The starting design is a 65-residue minibinder whose two helices, joined by a short loop, lie against a largely nonpolar helical surface of a homeodomain phBC6A51-type domain-containing protein from an Acidobacteriota bacterium. All structures and outcomes here are computed rather than measured, so real binding may differ.

Target: MKKKLTKADIYALAKTRQDPPVTERQHRLIAALLDSHTLKAAAHAAEVAERTVYRWLKQRPFRDALQQARRERFCVSNALLHKLALDVPAQIAAILQDPATAPTTRIRALSTLLRFAQQGIEIDDLANRVSNLETSTKSNSKRP

Starting binder: NDTFLEFFRALRKSLEEILKWLDEFKDDDDFSDEDRDEFEELFKELKRAKKHFSKIIDRLEKEDD

Co-folded model of the target and the binder:
Amino acid sequence: MKKKLTKADIYALAKTRQDPPVTERQHRLIAALLDSHTLKAAAHAAEVAERTVYRWLKQRPFRDALQQARRERFCVSNALLHKLALDVPAQIAAILQDPATAPTTRIRALSTLLRFAQQGIEIDDLANRVSNLETSTKSNSKRP
Amino acid sequence: NDTFLEFFRALRKSLEEILKWLDEFKDDDDFSDEDRDEFEELFKELKRAKKHFSKIIDRLEKEDD
Repeated sequence: MKKKLTKADIYALAKTRQDPPVTERQHRLIAALLDSHTLKAAAHAAEVAERTVYRWLKQRPFRDALQQARRERFCVSNALLHKLALDVPAQIAAILQDPATAPTTRIRALSTLLRFAQQGIEIDDLANRVSNLETSTKSNSKRP
Repeated sequence: NDTFLEFFRALRKSLEEILKWLDEFKDDDDFSDEDRDEFEELFKELKRAKKHFSKIIDRLEKEDD
């Protein structure tokens, strides 16, 4: 009983975290960082002091886990986005290729395509801003 | 897992196909002057976005190594 139940629980937890070696508290903060608009809100949701967040952002295993979690969060949404990355441009191409499409409608379709492309770039920029939180532990990013 | 890489590859591929097609319409004179100016601006911005996707893809491919 003691050995089987306790070790099985520990083994299951370790198996679900086979990637970067981070603690349960750190995984909880990573999830909060993906869901929150600010570092302060993420720290509060994960019940972690802001100074602890800045300390963990300096640690390479934590940064790697955060980047991995961002990629995994987009696994389901990226399957949808990958389909949309093909379907949205195809629908816009169909609008552009229709000779009956008015020129202003073609312009609107192109603007929609550009906004979609820029949203993809913003997703990557968001990932880089999370990485930049580790450097902000040395400067109060809002003040300078 | 290469989820971001596949996403940006799909976006770049789709953009490349649309830009090729738009290049064939670049000389279409059915546009008003305003619409033509906006078309040219959007065409340029879409080309810049495609180049940005290539930079992102190159970075992500190096991180997978």

On the binder's first helix, Phe7, Phe8 and Leu11 cover the target around Leu81, Ala85, Phe116 and Gly120, while Ile18 and Trp21 reach from Pro89 to Gln97. On the second, Leu42 and Leu46 meet the target's Leu110, Leu113 and Leu114, and Arg59 forms a salt bridge with its Asp124. Edits always refer to the binder, and each variant is compared with the parent sequence, the best design so far.

Checked in silico, Phe7→Tyr + Ile18→Ala looks like a large downgrade. Tyr7 keeps the target's Leu81 and Gly120 and adds Ala85. Ala18, however, only grazes the surface where isoleucine packed against the target's Pro89 and Leu113. Lost nonpolar bulk is a plausible cause, though the edits are not separated.

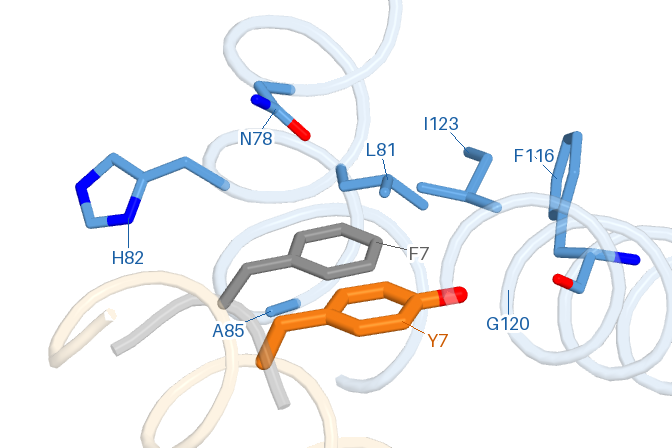
Phe7→Tyr near the target's Leu81, Ala85 and Gly120, with the old side chain gray, the new one orange and target residues blue. Dashes in these pictures mark polar contacts in a single prediction; the text counts only contacts that most of the models share.

Against the target, Ala10→Gly + Leu46→Gln makes for a much worse predicted binder, with no reliable placement. Ala10 only brushed the target, but Leu46 sat on its Leu113 and Leu114. Glutamine would put a polar amide between those leucines, and glycine may loosen the first helix.

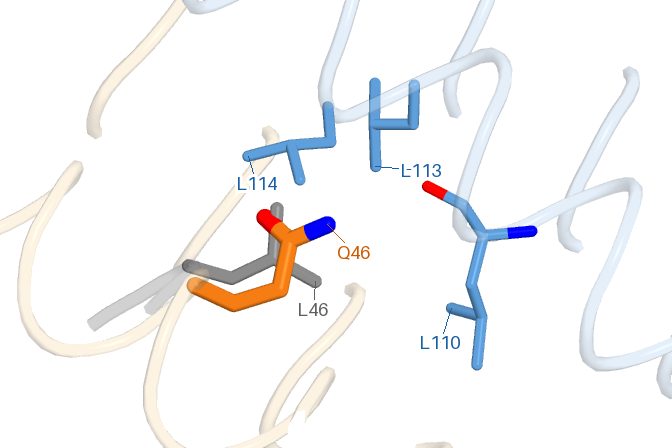
Leu46→Gln beside the target's Leu110, Leu113 and Leu114.

For Leu11→Ser + Arg59→His, the predicted call is sharply reduced binding. The complex is too uncertain to read new contacts from. Serine is probably too small and polar to replace leucine against the target's Ala85 and Phe116, while histidine, shorter than arginine and mostly neutral, is a poor partner for its Asp124.

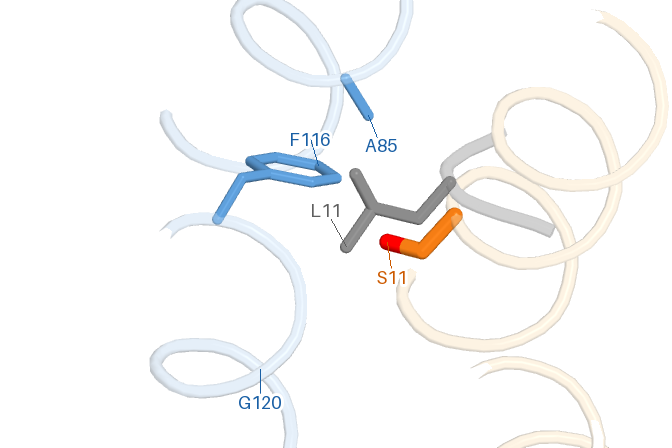
Leu11→Ser with the target's Ala85, Phe116 and Gly120.

All told, the Glu38→Asn + Glu45→Gln + Ile56→Thr variant is expected to bind more weakly. Asn38 largely loses hold of the target's Ile107, Gln45 stays on Leu114, and Thr56 adds a hydrogen bond to Asp124. That exposed bond may not repay the lost packing, or the lower helix preference of asparagine and threonine.

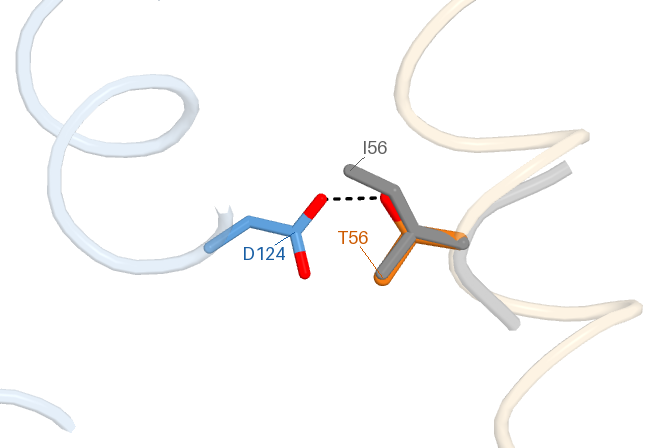
Ile56→Thr next to the target's Asp124.

Versus the parent sequence, Phe4→Met + Ser14→Ala + Glu45→Leu is predicted to bind far worse. Phe4 had rested on the target's Ile123, Ser14 had hydrogen-bonded to the Ala85 backbone, and Glu45 had lain along Leu114. The edits remove a ring, a hydroxyl and a charge, but without a dependable structure the cause stays open.

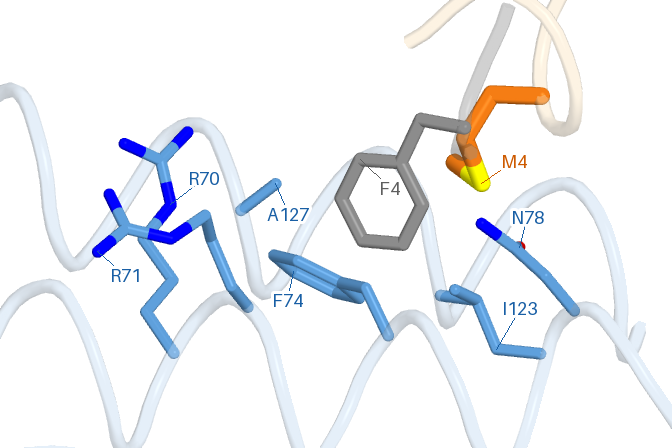
Phe4→Met among the target's Phe74, Asn78 and Ile123.

In silico, Phe8→Met + Asp28→Gln + Arg59→Met looks like a major step down and finds no settled position. Asp28 had no lasting target contact, whereas Phe8 and Arg59 both met the target's Asp124. Methionine offers neither a flat ring to lie over the target's Gly120 nor a charge for the salt bridge, and either loss could matter.

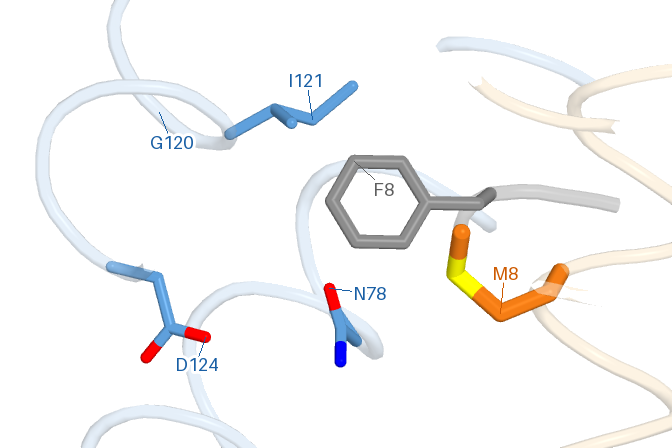
Phe8→Met near the target's Gly120, Ile121 and Asp124.

Phe8→Ser + Ile18→Ala makes for a worse binder in the prediction. Ser8 no longer holds the target's Gly120 or Asp124, and Ala18 only skims Ile92, Leu110 and Leu113. Other first-helix contacts rearrange, suggesting that the binder shifts when these large side chains go. The drop is milder than with the earlier Ala18 variant, which the contacts do not explain.

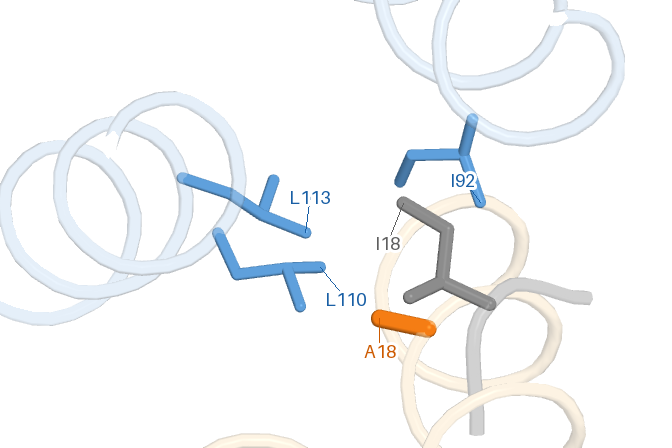
Ile18→Ala with the target's Ile92, Leu110 and Leu113, the old binder laid onto the new pose.

With Phe8→Tyr + Asp35→Leu, the predicted call is enhanced binding. Tyr8 keeps the ring's packing and adds hydrogen bonding to the target backbone at Gly120 and Asp124. Leu35 settles onto the target's Pro103, Thr104 and Ile107, a mostly nonpolar patch that aspartate hardly reached. Either could help, and both edits enter the parent sequence.

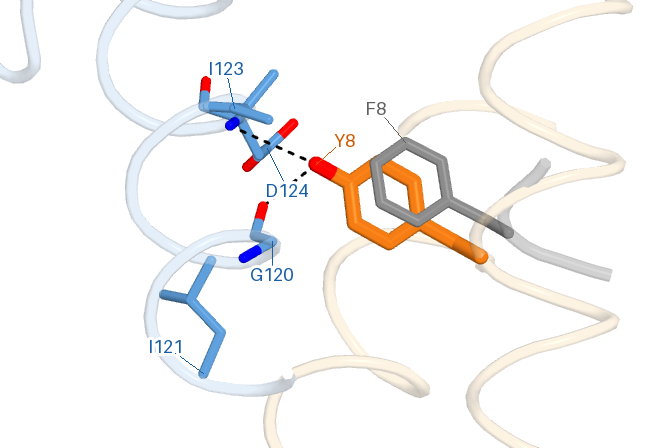
Phe8→Tyr against the target's Gly120, Ile123 and Asp124.

Overall, the Asp30→Pro + Leu42→Ala variant is modelled as binding more weakly. Loop position 30 stays at the fringe of the target's Pro103. Ala42 retains the target's Leu110 but loses Ser111, so thinner packing is a likely cost, although proline could also strain the loop.

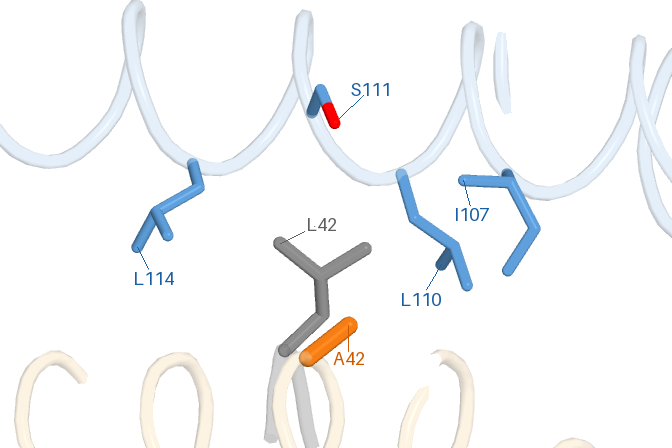
Leu42→Ala facing the target's Ile107, Leu110, Ser111 and Leu114.

Compared with the parent sequence, Leu11→Phe + Phe53→Tyr is predicted to bind about equally well. Phe11 keeps the target's Ala85 and trades Phe116 for Leu84, Pro89 and Ala117. Tyr53 keeps its packing and hydrogen-bonds to the Ala117 backbone, while the binder's Tyr8 loses its packing on Asp124. There seems to be room for both rings, but no net gain, and neither is kept.

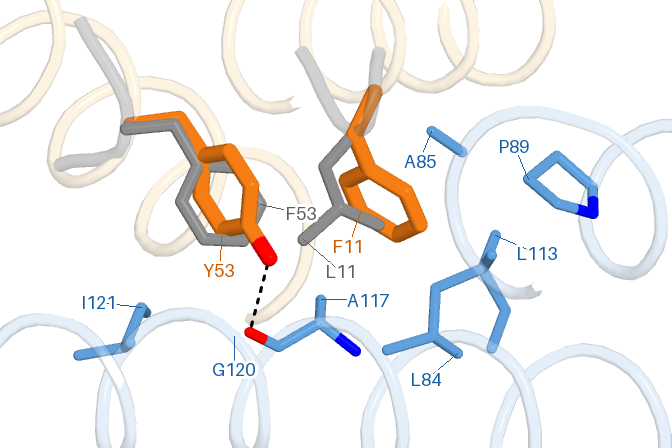
Leu11→Phe + Phe53→Tyr with the target's Leu84, Ala85, Pro89, Ala117 and Ile121.

Evaluated computationally, Glu6→Phe + Leu42→Ile looks like a downgrade. Position 6 swaps a glancing contact with the target's His82 for one with Leu86, leaving the ring with little to bury against. Ile42 still meets Leu110 and Ser111, but the binder's Phe25 and Phe31 lose the target's Arg106, and its Leu11 loses Phe116. Isoleucine's branching close to the backbone may disturb the fit.

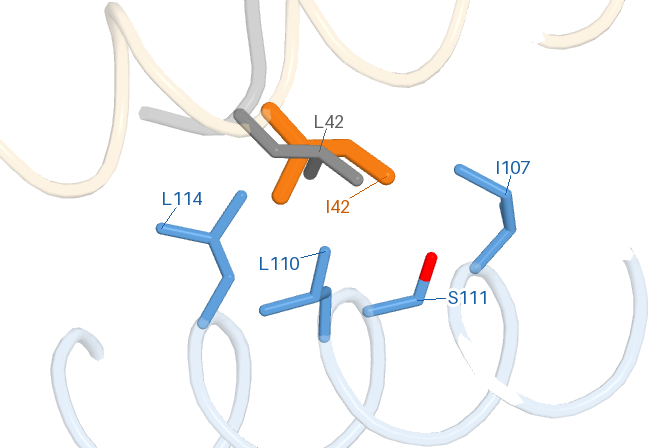
Leu42→Ile beside the target's Ile107, Leu110, Ser111 and Leu114.

Against this target, Glu6→Gln + Trp21→Tyr + Arg59→Lys makes for a poorer predicted binder. Gln6 remains marginal at the target's His82. Tyr21 keeps Leu96 and Gln97 and hydrogen-bonds to the Leu96 backbone, while Lys59 preserves the Asp124 salt bridge and adds a bond to Asn128. These contacts do not account for the decline, though tyrosine offers less surface than tryptophan.

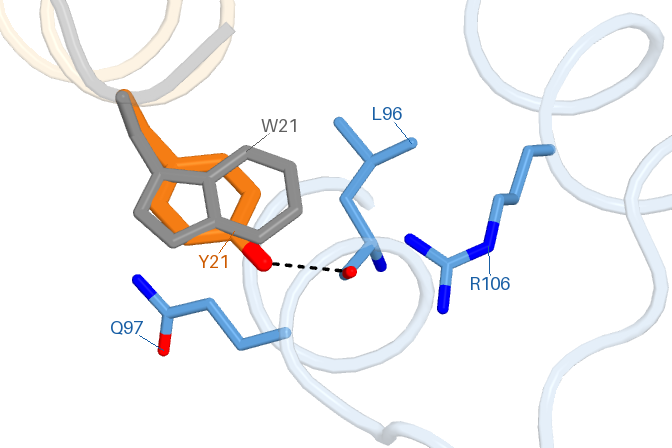
Trp21→Tyr near the target's Leu96, Gln97 and Arg106.

For Tyr8→Phe + Trp21→Leu, the prediction is greatly reduced binding. Phe8 still lies on the target's Gly120 and Asp124 but cannot hydrogen-bond to their backbone. Leu21 keeps Gln97 and moves from Leu96 to Ala93. The binder's Leu22 and Phe25 pick up Leu96, apparently without making up for the missing hydroxyl and broad ring.

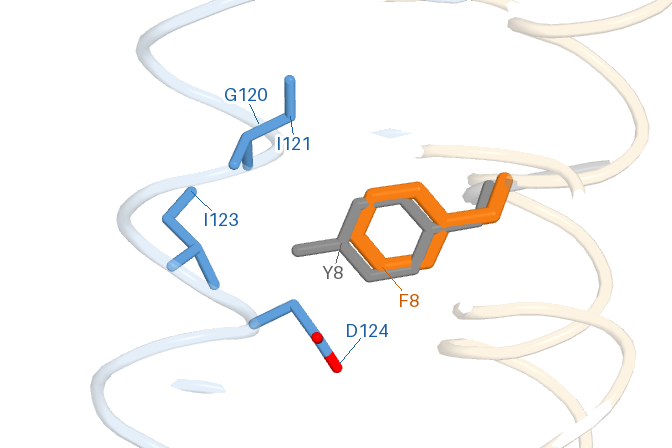
Tyr8→Phe with the target's Gly120, Ile123 and Asp124.

Taken together, Glu6→Phe + Phe7→Arg + Glu45→Arg is expected to bind far more weakly, and no trustworthy arrangement emerges. Glu6 was peripheral, but Phe7 covered the target's Leu81 and Ala85, an unfavorable place for a charge. Arg45 replaces an acid that lay along the target's Leu114 and might be repelled by the neighboring Arg115.

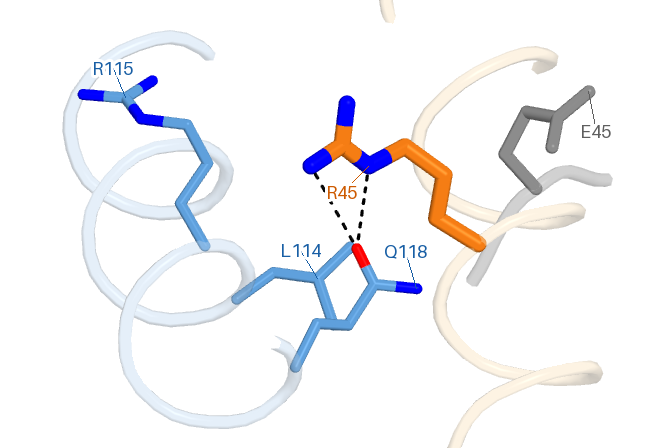
Glu45→Arg near the target's Leu114, Arg115 and Gln118.

Versus the parent sequence, Phe4→Glu + Tyr8→Phe + Trp21→Leu binds far worse in the model. Glu4 still meets the target's Phe74, as Phe4 does in the parent sequence. Phe8 lacks the backbone hydrogen bonding and slips off Gly120, and Leu21 again leaves Leu96. Those two edits already give a large drop together, so little can be concluded about Glu4.

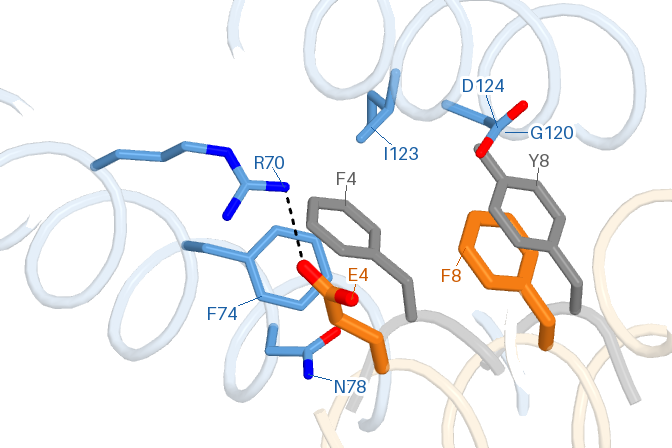
Tyr8→Phe + Phe4→Glu with the target's Phe74, Asn78, Gly120 and Asp124.

Checked in silico, Thr3→Pro + Asp30→Ser + Leu35→Asp looks like a step backward. Pro3 stays on the target's Asn78, and Ser30 remains marginal at Pro103. Asp35 gives up leucine's packing on Pro103, Thr104 and Ile107, and the binder's Phe31 loses the target's Arg106. This supports a nonpolar residue at position 35, without isolating it.

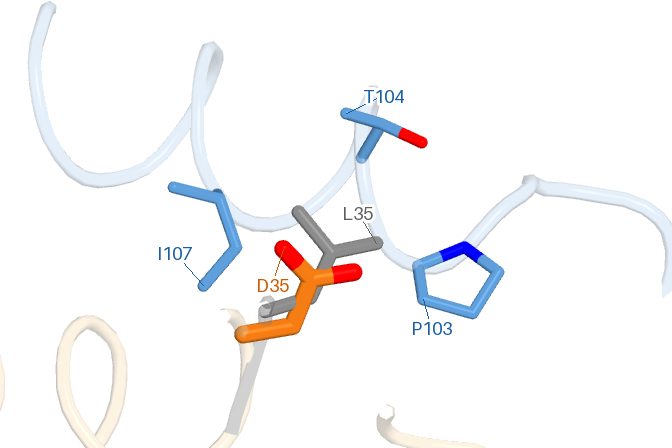
Leu35→Asp facing the target's Pro103, Thr104 and Ile107.

Against the target, Thr3→Arg + Phe7→Tyr + Ser14→Gly makes for a better predicted binder. Arg3 stays on the target's Asn78, and Tyr7 adds Gly120 to Leu81 and Ala85. Gly14 gives up the hydrogen bond to Ala85 and scarcely meets Pro89, yet the binder's Glu6, Ala10 and Ile18 gain packing on His82, Ala85 and Ile92 respectively. Removing the serine side chain may let the helix sit closer, though no edit can be credited alone. All three join the parent sequence, and Tyr7's presence here points to Ala18 as the likelier burden in their earlier pairing.

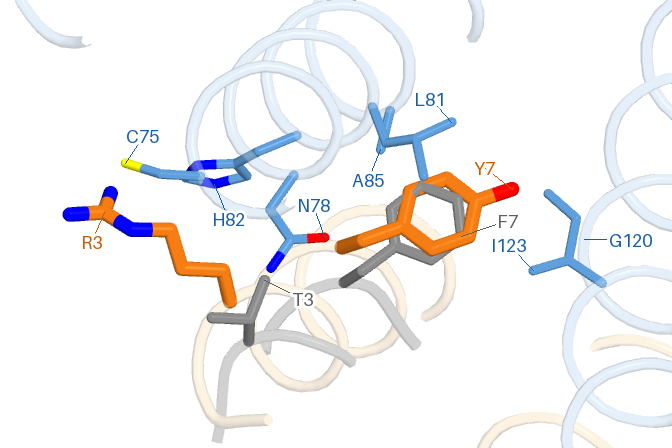
Phe7→Tyr + Thr3→Arg with the target's Asn78, Leu81, Ala85 and Gly120.

For Glu38→Met + Leu46→Phe, the predicted call is severely reduced binding, with no credible docking. Glu38 had lain against the target's Ile107, and Leu46 against its Leu113 and Leu114. Phenylalanine may be too bulky there. Together with the glutamine variant, this suggests that position 46 needs leucine's shape as well as its nonpolar character, though neither change is tested alone.

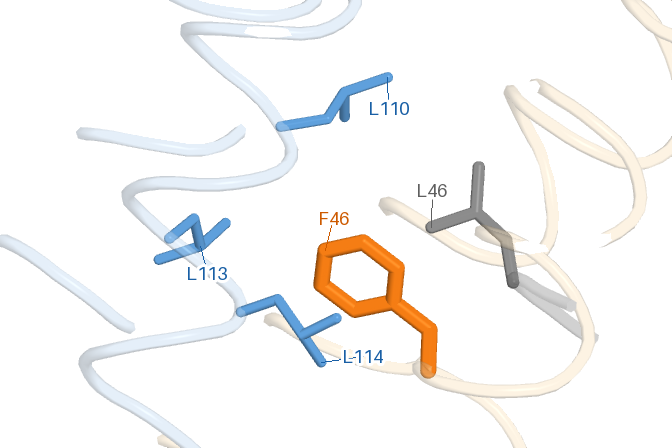
Leu46→Phe beside the target's Leu110, Leu113 and Leu114.

The best design overall carries Thr3→Arg + Phe7→Tyr + Phe8→Tyr + Ser14→Gly + Asp35→Leu. It is predicted to bind far better than the starting design, with a confidently modelled interface.

Final binder: NDRFLEYYRALRKGLEEILKWLDEFKDDDDFSDELRDEFEELFKELKRAKKHFSKIIDRLEKEDD

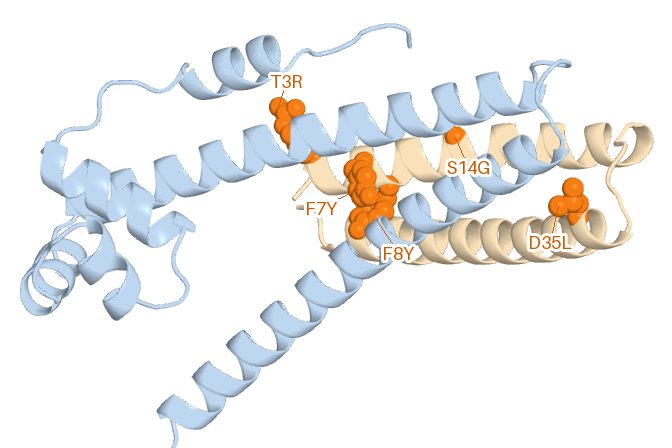
The whole final complex, with the target pale blue, the binder pale orange and side chains that differ from the start as orange spheres.

The predictions favor continuous, well-fitted nonpolar packing along both binder helices, though these preferences are inferred from combined edits. The first helix wants an aromatic ring at position 7 for the target's Leu81 and Ala85, and tyrosine at 8 to cover Gly120 and bond to the backbone there. It also wants a large nonpolar residue at 11, isoleucine at 18 between the target's Pro89 and Leu113, and tryptophan at 21 for Leu96 and Gln97. Position 14 can do without its hydrogen bond.

On the second helix, the predictions favor leucine at 35 for the target's Pro103 and Thr104, and leucines at 42 and 46 for its Leu110, Leu113 and Leu114. An aromatic residue at 53 covers the target's Ala117 and Ile121, and arginine at 59 pairs with Asp124. They argue against shrinking the large packing residues, putting polar or charged side chains at 11, 35 or 46, introducing a charge at 7, and reshaping the leucines at 42 and 46. An added hydrogen bond does not by itself bring a predicted gain, and looks most useful where the packing around it is preserved.